# Designing a minibinder for a ribonuclease P protein

The target is the ribonuclease P protein component from an unclassified Salinibacterium.

Target sequence: MRRGRRFTAPHCVVHIVNNERSQSVRFGFIVSKAVGNAVVRNRVRRRLRAAAAQLLPHVQSNVDIVVRALAGSEQAACTTLQAEIAEGIDRIVVKV

Starting binder sequence: SDEYEAFLIRLVVEGQEYLESQYPDPDVVEFAERDGKPYAVFRVELEDGSVRYVYVSEDGPVAEEEN

The two are predicted to dock like this:
Amino acid sequence: MRRGRRFTAPHCVVHIVNNERSQSVRFGFIVSKAVGNAVVRNRVRRRLRAAAAQLLPHVQSNVDIVVRALAGSEQAACTTLQAEIAEGIDRIVVKV
Amino acid sequence: SDEYEAFLIRLVVEGQEYLESQYPDPDVVEFAERDGKPYAVFRVELEDGSVRYVYVSEDGPVAEEEN
Repeated sequence: MRRGRRFTAPHCVVHIVNNERSQSVRFGFIVSKAVGNAVVRNRVRRRLRAAAAQLLPHVQSNVDIVVRALAGSEQAACTTLQAEIAEGIDRIVVKV
Repeated sequence: SDEYEAFLIRLVVEGQEYLESQYPDPDVVEFAERDGKPYAVFRVELEDGSVRYVYVSEDGPVAEEEN
């Protein structure tokens, strides 16, 4: 039974799917052309990756997490993105 | 559907893990479909600065197209 959910924040959408076949938490990132040119997208992706790295040790379930950047995310600080991702994880993933 | 979305999420995560072993910072730019099979399309940057697109399906990475 799938327990995947979606959380929409101002700068990103957090998608979480339970992954009972994996022994770890995995992050993926979607930064489409709507966010900007390649330079802008690389900057956003690096910020999302850094935010995810800070959160990874605190995720208590075996889940796949994908963060989709929204237009405007290029203007968001890394700490803002991290807080939005953390909120999505908190709302969707059952804490132990 | 929620099931289809979960499937696409897995394509992204699995494709990213595979490609990160070969390329720095693979980047999902779109989804595609060939013969009814969905693909996550990754943009990767080669050592010489050129760009390659890698198509990832449930069966793993398949056709690569060069710019």

All structures and binding effects described here are computed, not measured.

## The binder's first helix and the loop after it

What happens when the binder's glutamate 17 is mutated to asparagine?

Result: Predicted affinity holds steady. The salt bridge to the target's Arg26 disappears, while the binder's Pro26 gains a backbone hydrogen bond to the target's Arg45. The starting design remains the template, the best design so far, on which each mutant is built.

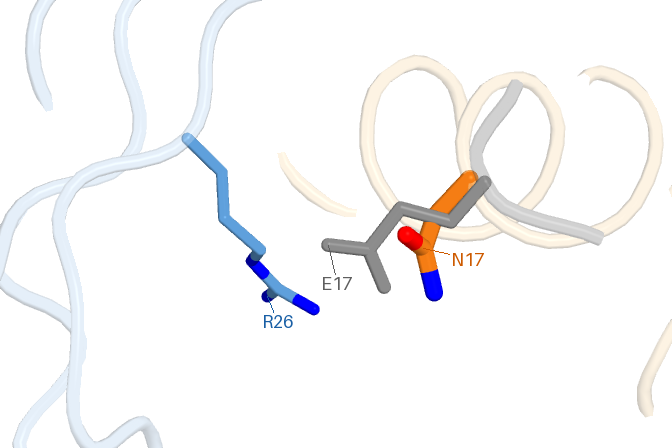
Glutamate 17 to asparagine near Arg26, with the old side chain gray, the new one orange and target residues blue. Here and below, any dashes link polar atoms that lie close in one sampled model; some don't hold up in repeat predictions, and the text doesn't count them.

What about glutamate 5 to asparagine, glutamate 14 to lysine and glutamine 16 to tyrosine?

Result: Predicted affinity falls sharply, and no reliable complex forms. In the template, Glu5 engages the target's Arg6 and His15, and Gln16 hydrogen-bonds to the backbone of its Phe27 and Phe29. Disturbing these, or adding lysine near the target's Arg26, could be responsible.

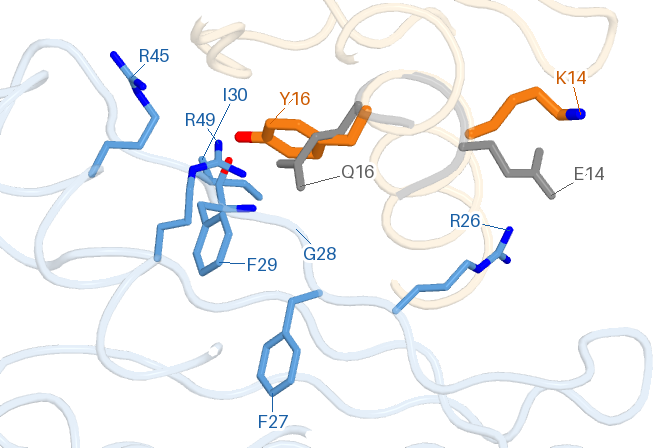
Glutamine 16 to tyrosine and glutamate 14 to lysine, overlaid on the template's pose near target Arg26 through Ile30.

How does the binder respond to arginine 10 to valine with proline 26 to serine?

Result: Predicted affinity is about the same. Both original residues only graze the target. Val10 now rests against the target's Arg2, but the binder's Asp25 loses its salt bridge to Arg49. Neither mutation is kept.

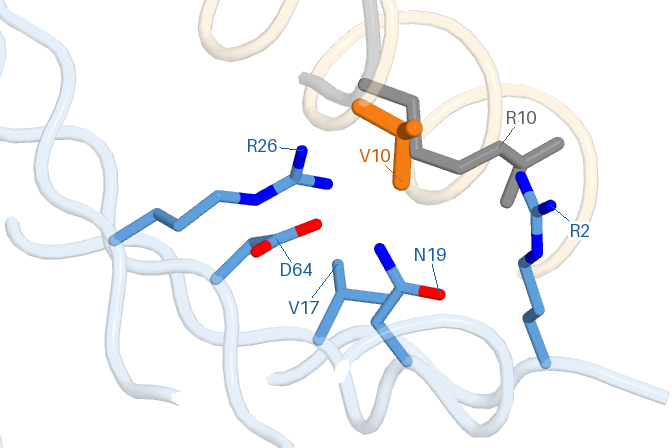
Arginine 10 to valine, with target Arg2, Val17 and Asp64.

## The first strand and the helix face

What follows from aspartate 27 to tryptophan with glutamate 30 to alanine?

Result: The mutant is a better predicted binder and becomes the template. Asp27 formed salt bridges with the target's Arg41 and Arg45. Trp27 instead lies against Val31, Asn42 and Arg45 and hydrogen-bonds to the Val31 backbone, while the binder's Val28 gains backbone pairing with the target's Phe29. Position 30 has no lasting contact either way, so tryptophan is the likelier cause, though it is not tested alone.

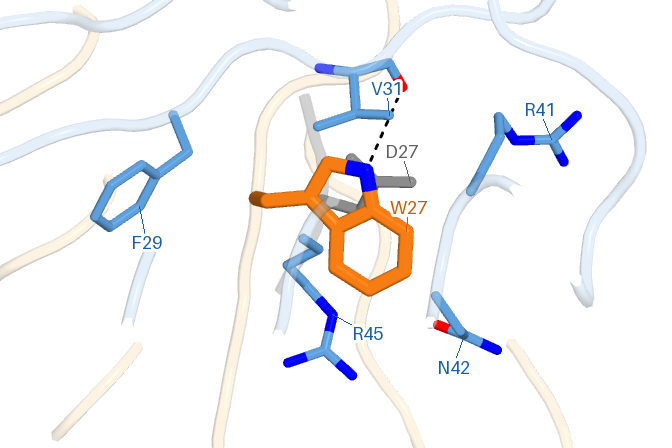
Aspartate 27 to tryptophan among target Val31, Arg41, Asn42 and Arg45.

What is the effect of valine 13 to leucine, glutamine 16 to isoleucine and valine 29 to tyrosine?

Result: Predicted affinity rises, and all three mutations enter the template. Val13 touched the target's Arg26 and Asp64; the longer Leu13 reaches Val17, Asp64 and Val66. Ile16 trades backbone hydrogen bonds for contact with the target's Gly28. Where Val29 hardly met the target, Tyr29 covers Ala38 and Arg41, with a backbone hydrogen bond to Arg41. Fuller packing plausibly helps, but the credit cannot be divided.

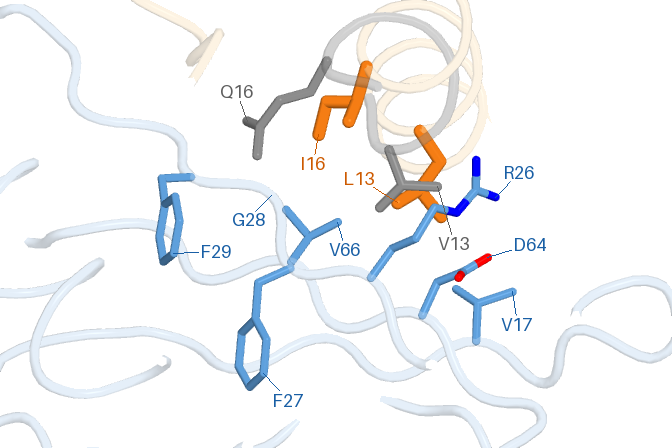
Valine 13 to leucine and glutamine 16 to isoleucine, facing target Val17, Gly28, Asp64 and Val66.

How does a mutant with isoleucine 9 to glutamate, leucine 13 to glutamate and valine 28 to aspartate fare?

Result: It is a far poorer predicted binder, with no dependable placement on the target. The replaced side chains covered the target's His15, Val17, Ile30 and Val66. Although the target is rich in arginine, this patch is largely nonpolar, and burying carboxylates there is probably costly.

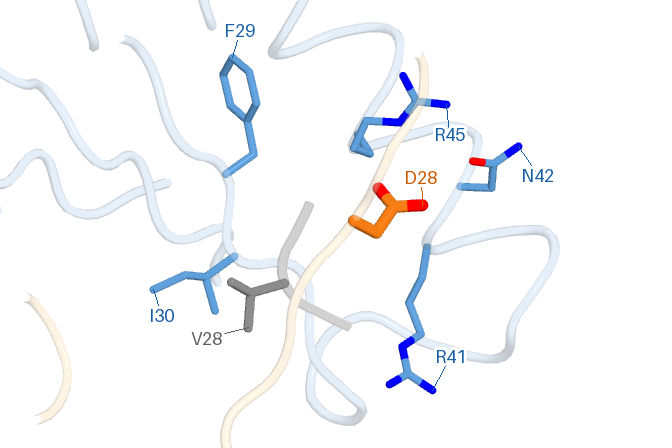
Valine 28 to aspartate, overlaid on the template's pose near target Phe29 and Ile30.

What does glutamate 17 to aspartate do?

Result: Predicted affinity barely moves, and the template stays. Glu17, which now pairs with the target's Arg21, gives way to a shorter acid that pairs with Arg26.

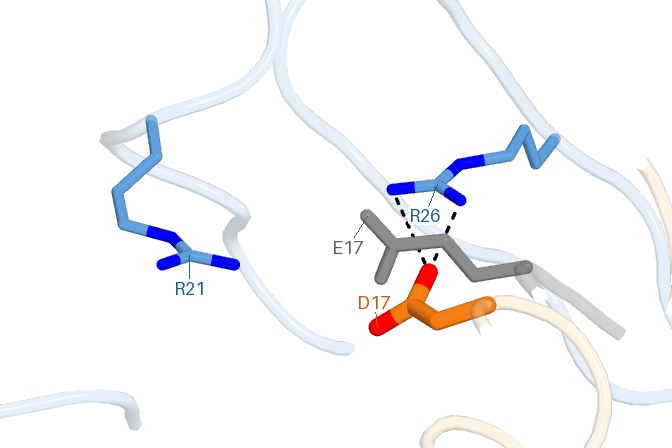
Glutamate 17 to aspartate beside target Arg21 and Arg26.

What comes of glutamate 20 to alanine, aspartate 25 to asparagine and phenylalanine 31 to methionine?

Result: Predicted affinity falls steeply, leaving no trustworthy pose. In this template Glu20 only brushes the target's Arg26, Asp25 pairs with Arg49, and Phe31 rests on Ile30. The mutant sheds both negative charge and an aromatic ring, and either loss could matter.

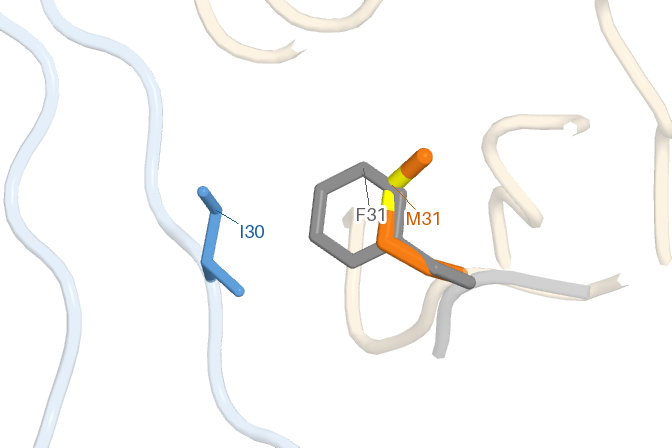
Phenylalanine 31 to methionine, overlaid on the template's pose at target Ile30.

How does tyrosine 29 to tryptophan compare?

Result: This is a better predicted binder and the new template. Trp29 keeps tyrosine's contacts with the target's Ala38 and Arg41, including the backbone hydrogen bond, and the binder's Glu5 gains packing against Arg6. The larger ring may cover the site more fully, as aromatic faces suit both a methyl group and arginine's flat end.

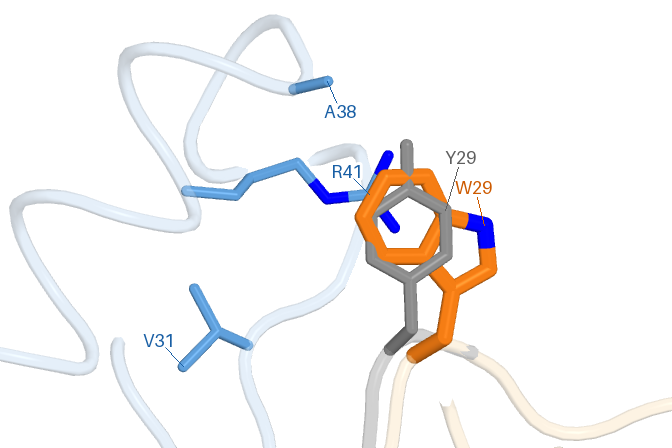
Tyrosine 29 to tryptophan with target Val31, Ala38 and Arg41.

## The helix and its neighboring arginines

What happens with leucine 13 to phenylalanine, glutamate 17 to alanine and proline 24 to isoleucine?

Result: The mutant is a much poorer predicted binder, and its position is uncertain. Phenylalanine may crowd leucine's site on the target's Val17, Asp64 and Val66. However, Ala17 also cannot pair with the target's Arg21, and replacing Pro24, which skims Arg49, could alter the loop.

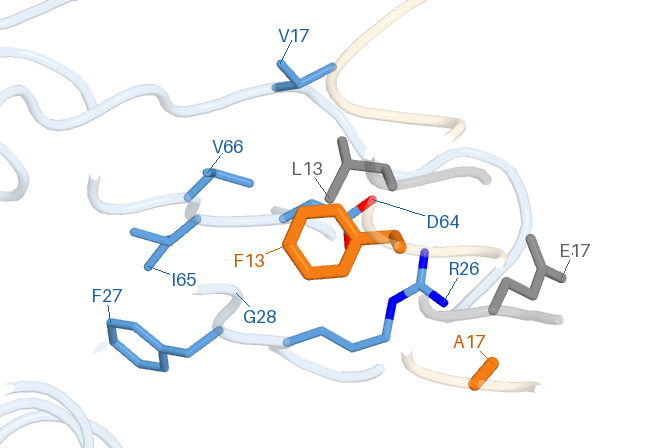
Leucine 13 to phenylalanine and glutamate 17 to alanine near target Val17, Arg26, Asp64 and Val66.

What about isoleucine 9 to arginine alone?

Result: Predicted affinity falls drastically, with no credible complex. Ile9 sits against the target's His15 and Val66. A long, positive side chain probably suits neither that nonpolar contact nor the target's nearby arginines.

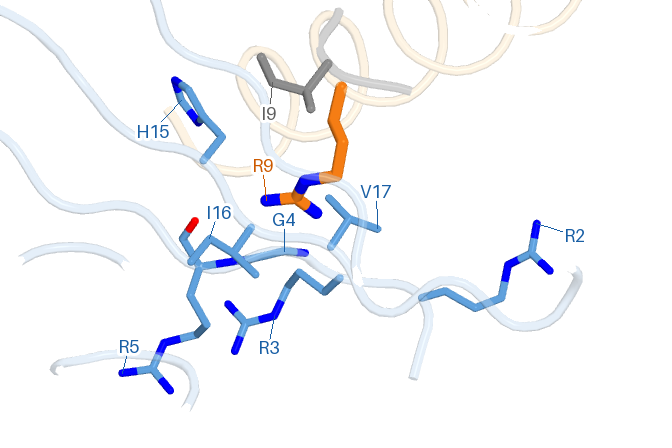
Isoleucine 9 to arginine, overlaid on the template's pose near target Arg2, Arg3, His15 and Val17.

What does glutamate 17 to aspartate do now that Trp29 is present?

Result: Predicted affinity is essentially unchanged. Asp17 reaches the target's Arg26 as well as Arg21, but the added salt bridge brings no clear benefit, and Glu17 stays.

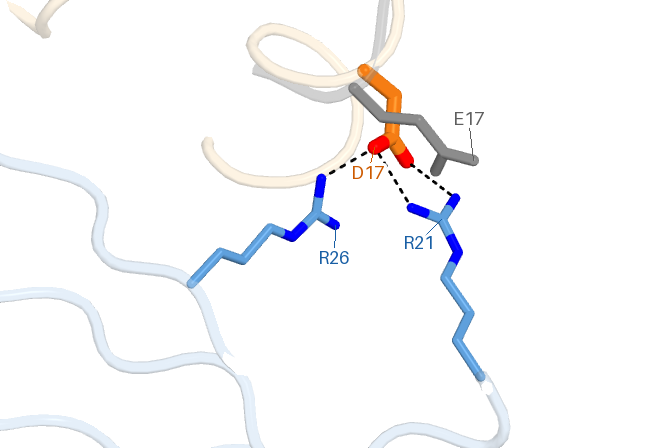
Glutamate 17 to aspartate with target Arg21 and Arg26.

What is the effect of glutamate 20 to alanine with aspartate 25 to glutamate?

Result: A far poorer predicted binder emerges, without a settled pose. Glu20 forms a salt bridge with the target's Arg26 in this template, and Asp25 pairs with Arg45 and Arg49. Alanine removes one charge, while glutamate keeps the other on a longer side chain.

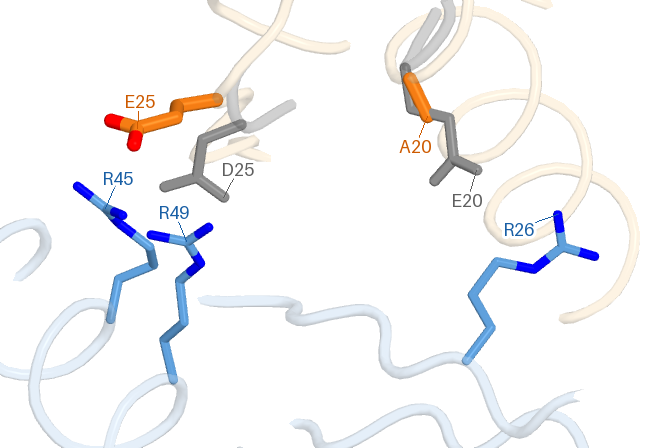
Aspartate 25 to glutamate and glutamate 20 to alanine, overlaid on the template's pose near target Arg26, Arg45 and Arg49.

And glutamate 20 to alanine by itself?

Result: Predicted affinity again falls sharply, and the complex cannot be placed reliably. Losing the acid near the target's Arg26 appears to be enough. This could explain the earlier mutants containing Ala20, so they say little about positions 25 and 31.

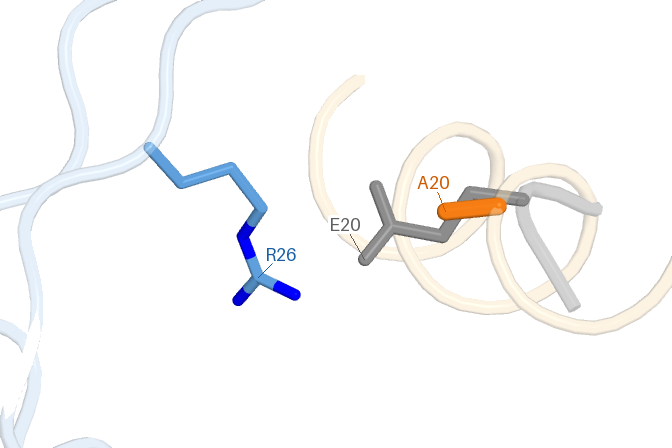
Glutamate 20 to alanine, overlaid on the template's pose at target Arg26.

## Along the helix and strand

What follows from isoleucine 16 to glutamine with alanine 32 to valine?

Result: The mutant is a comparable predicted binder and is not adopted. The restored Gln16 lies on the target's Gly28 as isoleucine did, and position 32 makes no persistent contact. This suggests that Ile16 contributed little to the earlier gain.

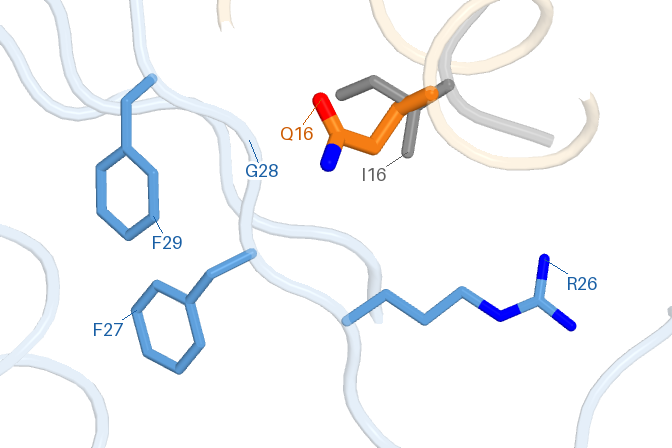
Isoleucine 16 to glutamine beside target Arg26 through Phe29.

How do aspartate 2 to asparagine, glutamate 20 to alanine and proline 24 to isoleucine fare together?

Result: They give a much poorer predicted binder with no convincing pose. The mutations remove Asp2's salt bridge with the target's Arg6 and Glu20's with Arg26. Since Ala20 alone causes such a drop, the effects at positions 2 and 24 remain unknown.

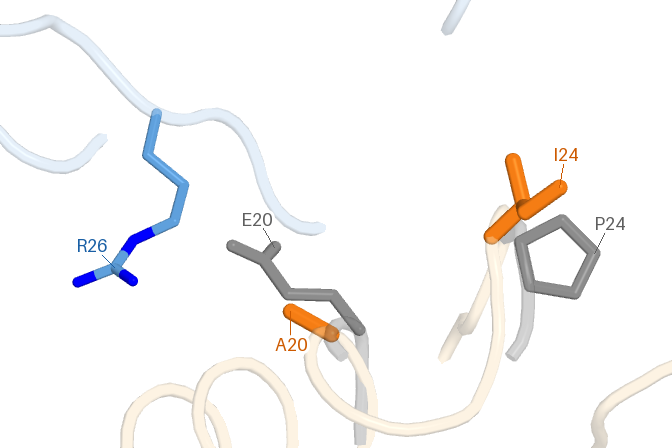
Glutamate 20 to alanine and proline 24 to isoleucine, overlaid on the template's pose with target Arg26.

What does alanine 32 to valine do alone?

Result: Predicted affinity stays level. Neither side chain keeps contact with the target, and the template retains alanine.

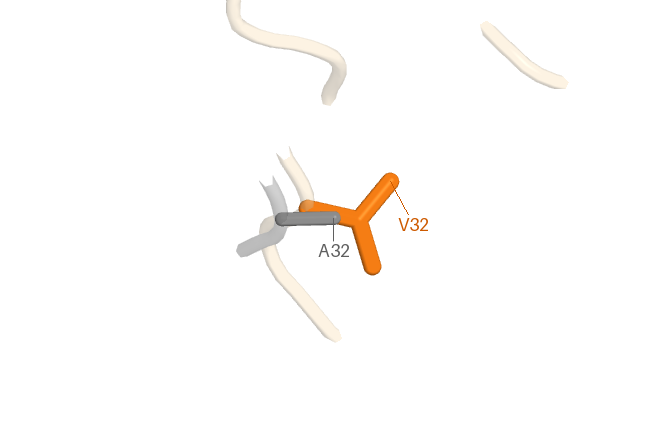
Alanine 32 to valine, with no target residue close enough to draw.

What happens with isoleucine 9 to glutamate and tryptophan 29 to glutamate?

Result: Predicted affinity falls a long way, and no pose is dependable. Ile9 covered the target's His15 and Val66, and Trp29 its Ala38 and Arg41. Glutamate could in principle pair with arginine, but that apparently cannot offset the lost packing.

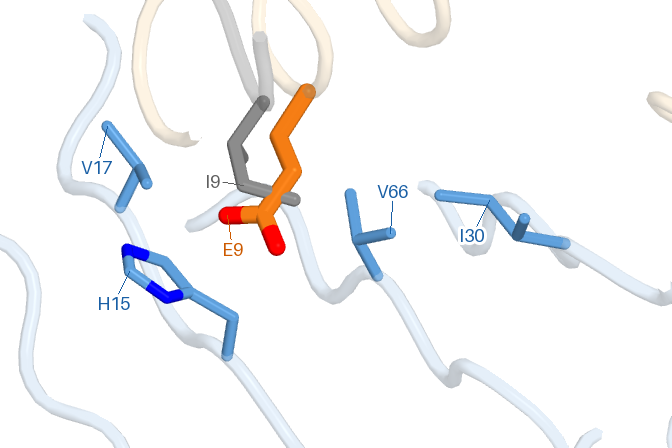
Isoleucine 9 to glutamate near target His15, Val17, Ile30 and Val66.

What about leucine 13 to alanine, glutamate 17 to leucine and phenylalanine 31 to valine?

Result: This is a far poorer predicted binder, lacking a reliable placement. Ala13 and Val31 offer less surface to the target's Val17, Val66 and Ile30, and Leu17 cannot pair with Arg21. Because asparagine was tolerated at 17 earlier, reduced packing seems the likelier cause.

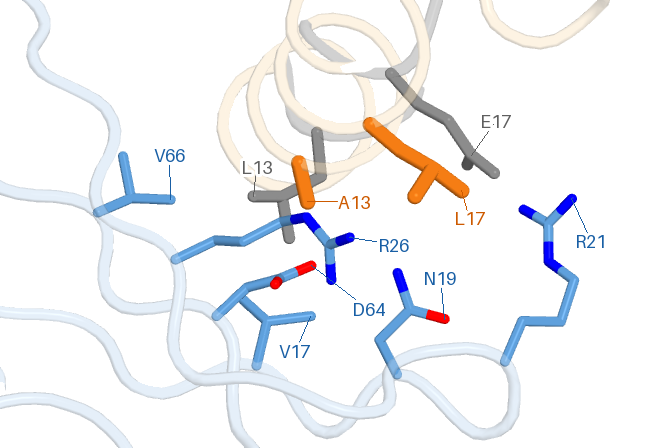
Leucine 13 to alanine and glutamate 17 to leucine near target Val17, Arg21, Arg26 and Val66.

## The whole interface

The best design carries valine 13 to leucine, glutamine 16 to isoleucine, aspartate 27 to tryptophan, valine 29 to tryptophan and glutamate 30 to alanine. It is a far better predicted binder than the starting design, with a confidently modelled interface.

Final sequence: SDEYEAFLIRLVLEGIEYLESQYPDPWVWAFAERDGKPYAVFRVELEDGSVRYVYVSEDGPVAEEEN

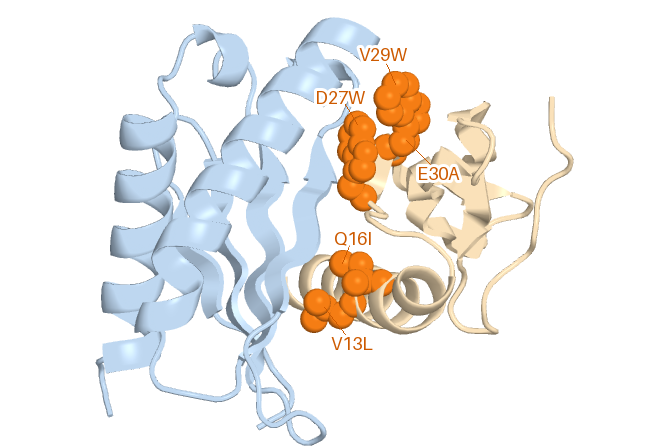
The final complex, with the target pale blue, the binder pale orange and side chains that differ from the start as orange spheres.

The predictions favor a nonpolar center: the binder's Ile9, Val12, Leu13, Val28 and Phe31 cover the target's His15, Val17, Ile30 and Val66, while Val28 pairs with the backbone of its Phe29 and Val31. Beside the target's Arg41, they favor large aromatics at binder positions 27 and 29, with the clearest evidence for Trp29.

Acids suit the surrounding arginines. The binder's Glu20, facing Arg26, has the strongest support; Asp2 and Glu5 meet Arg6, and Asp25 meets Arg45 and Arg49, though none of these three is tested alone. Binder positions 16, 17 and 32 tolerate modest changes.

The predictions argue against arginine at 9 or alanine at 20. Judging from combined mutations only, they also discourage acids in place of the packing residues, a much larger or smaller side chain at 13, and a smaller one at 31.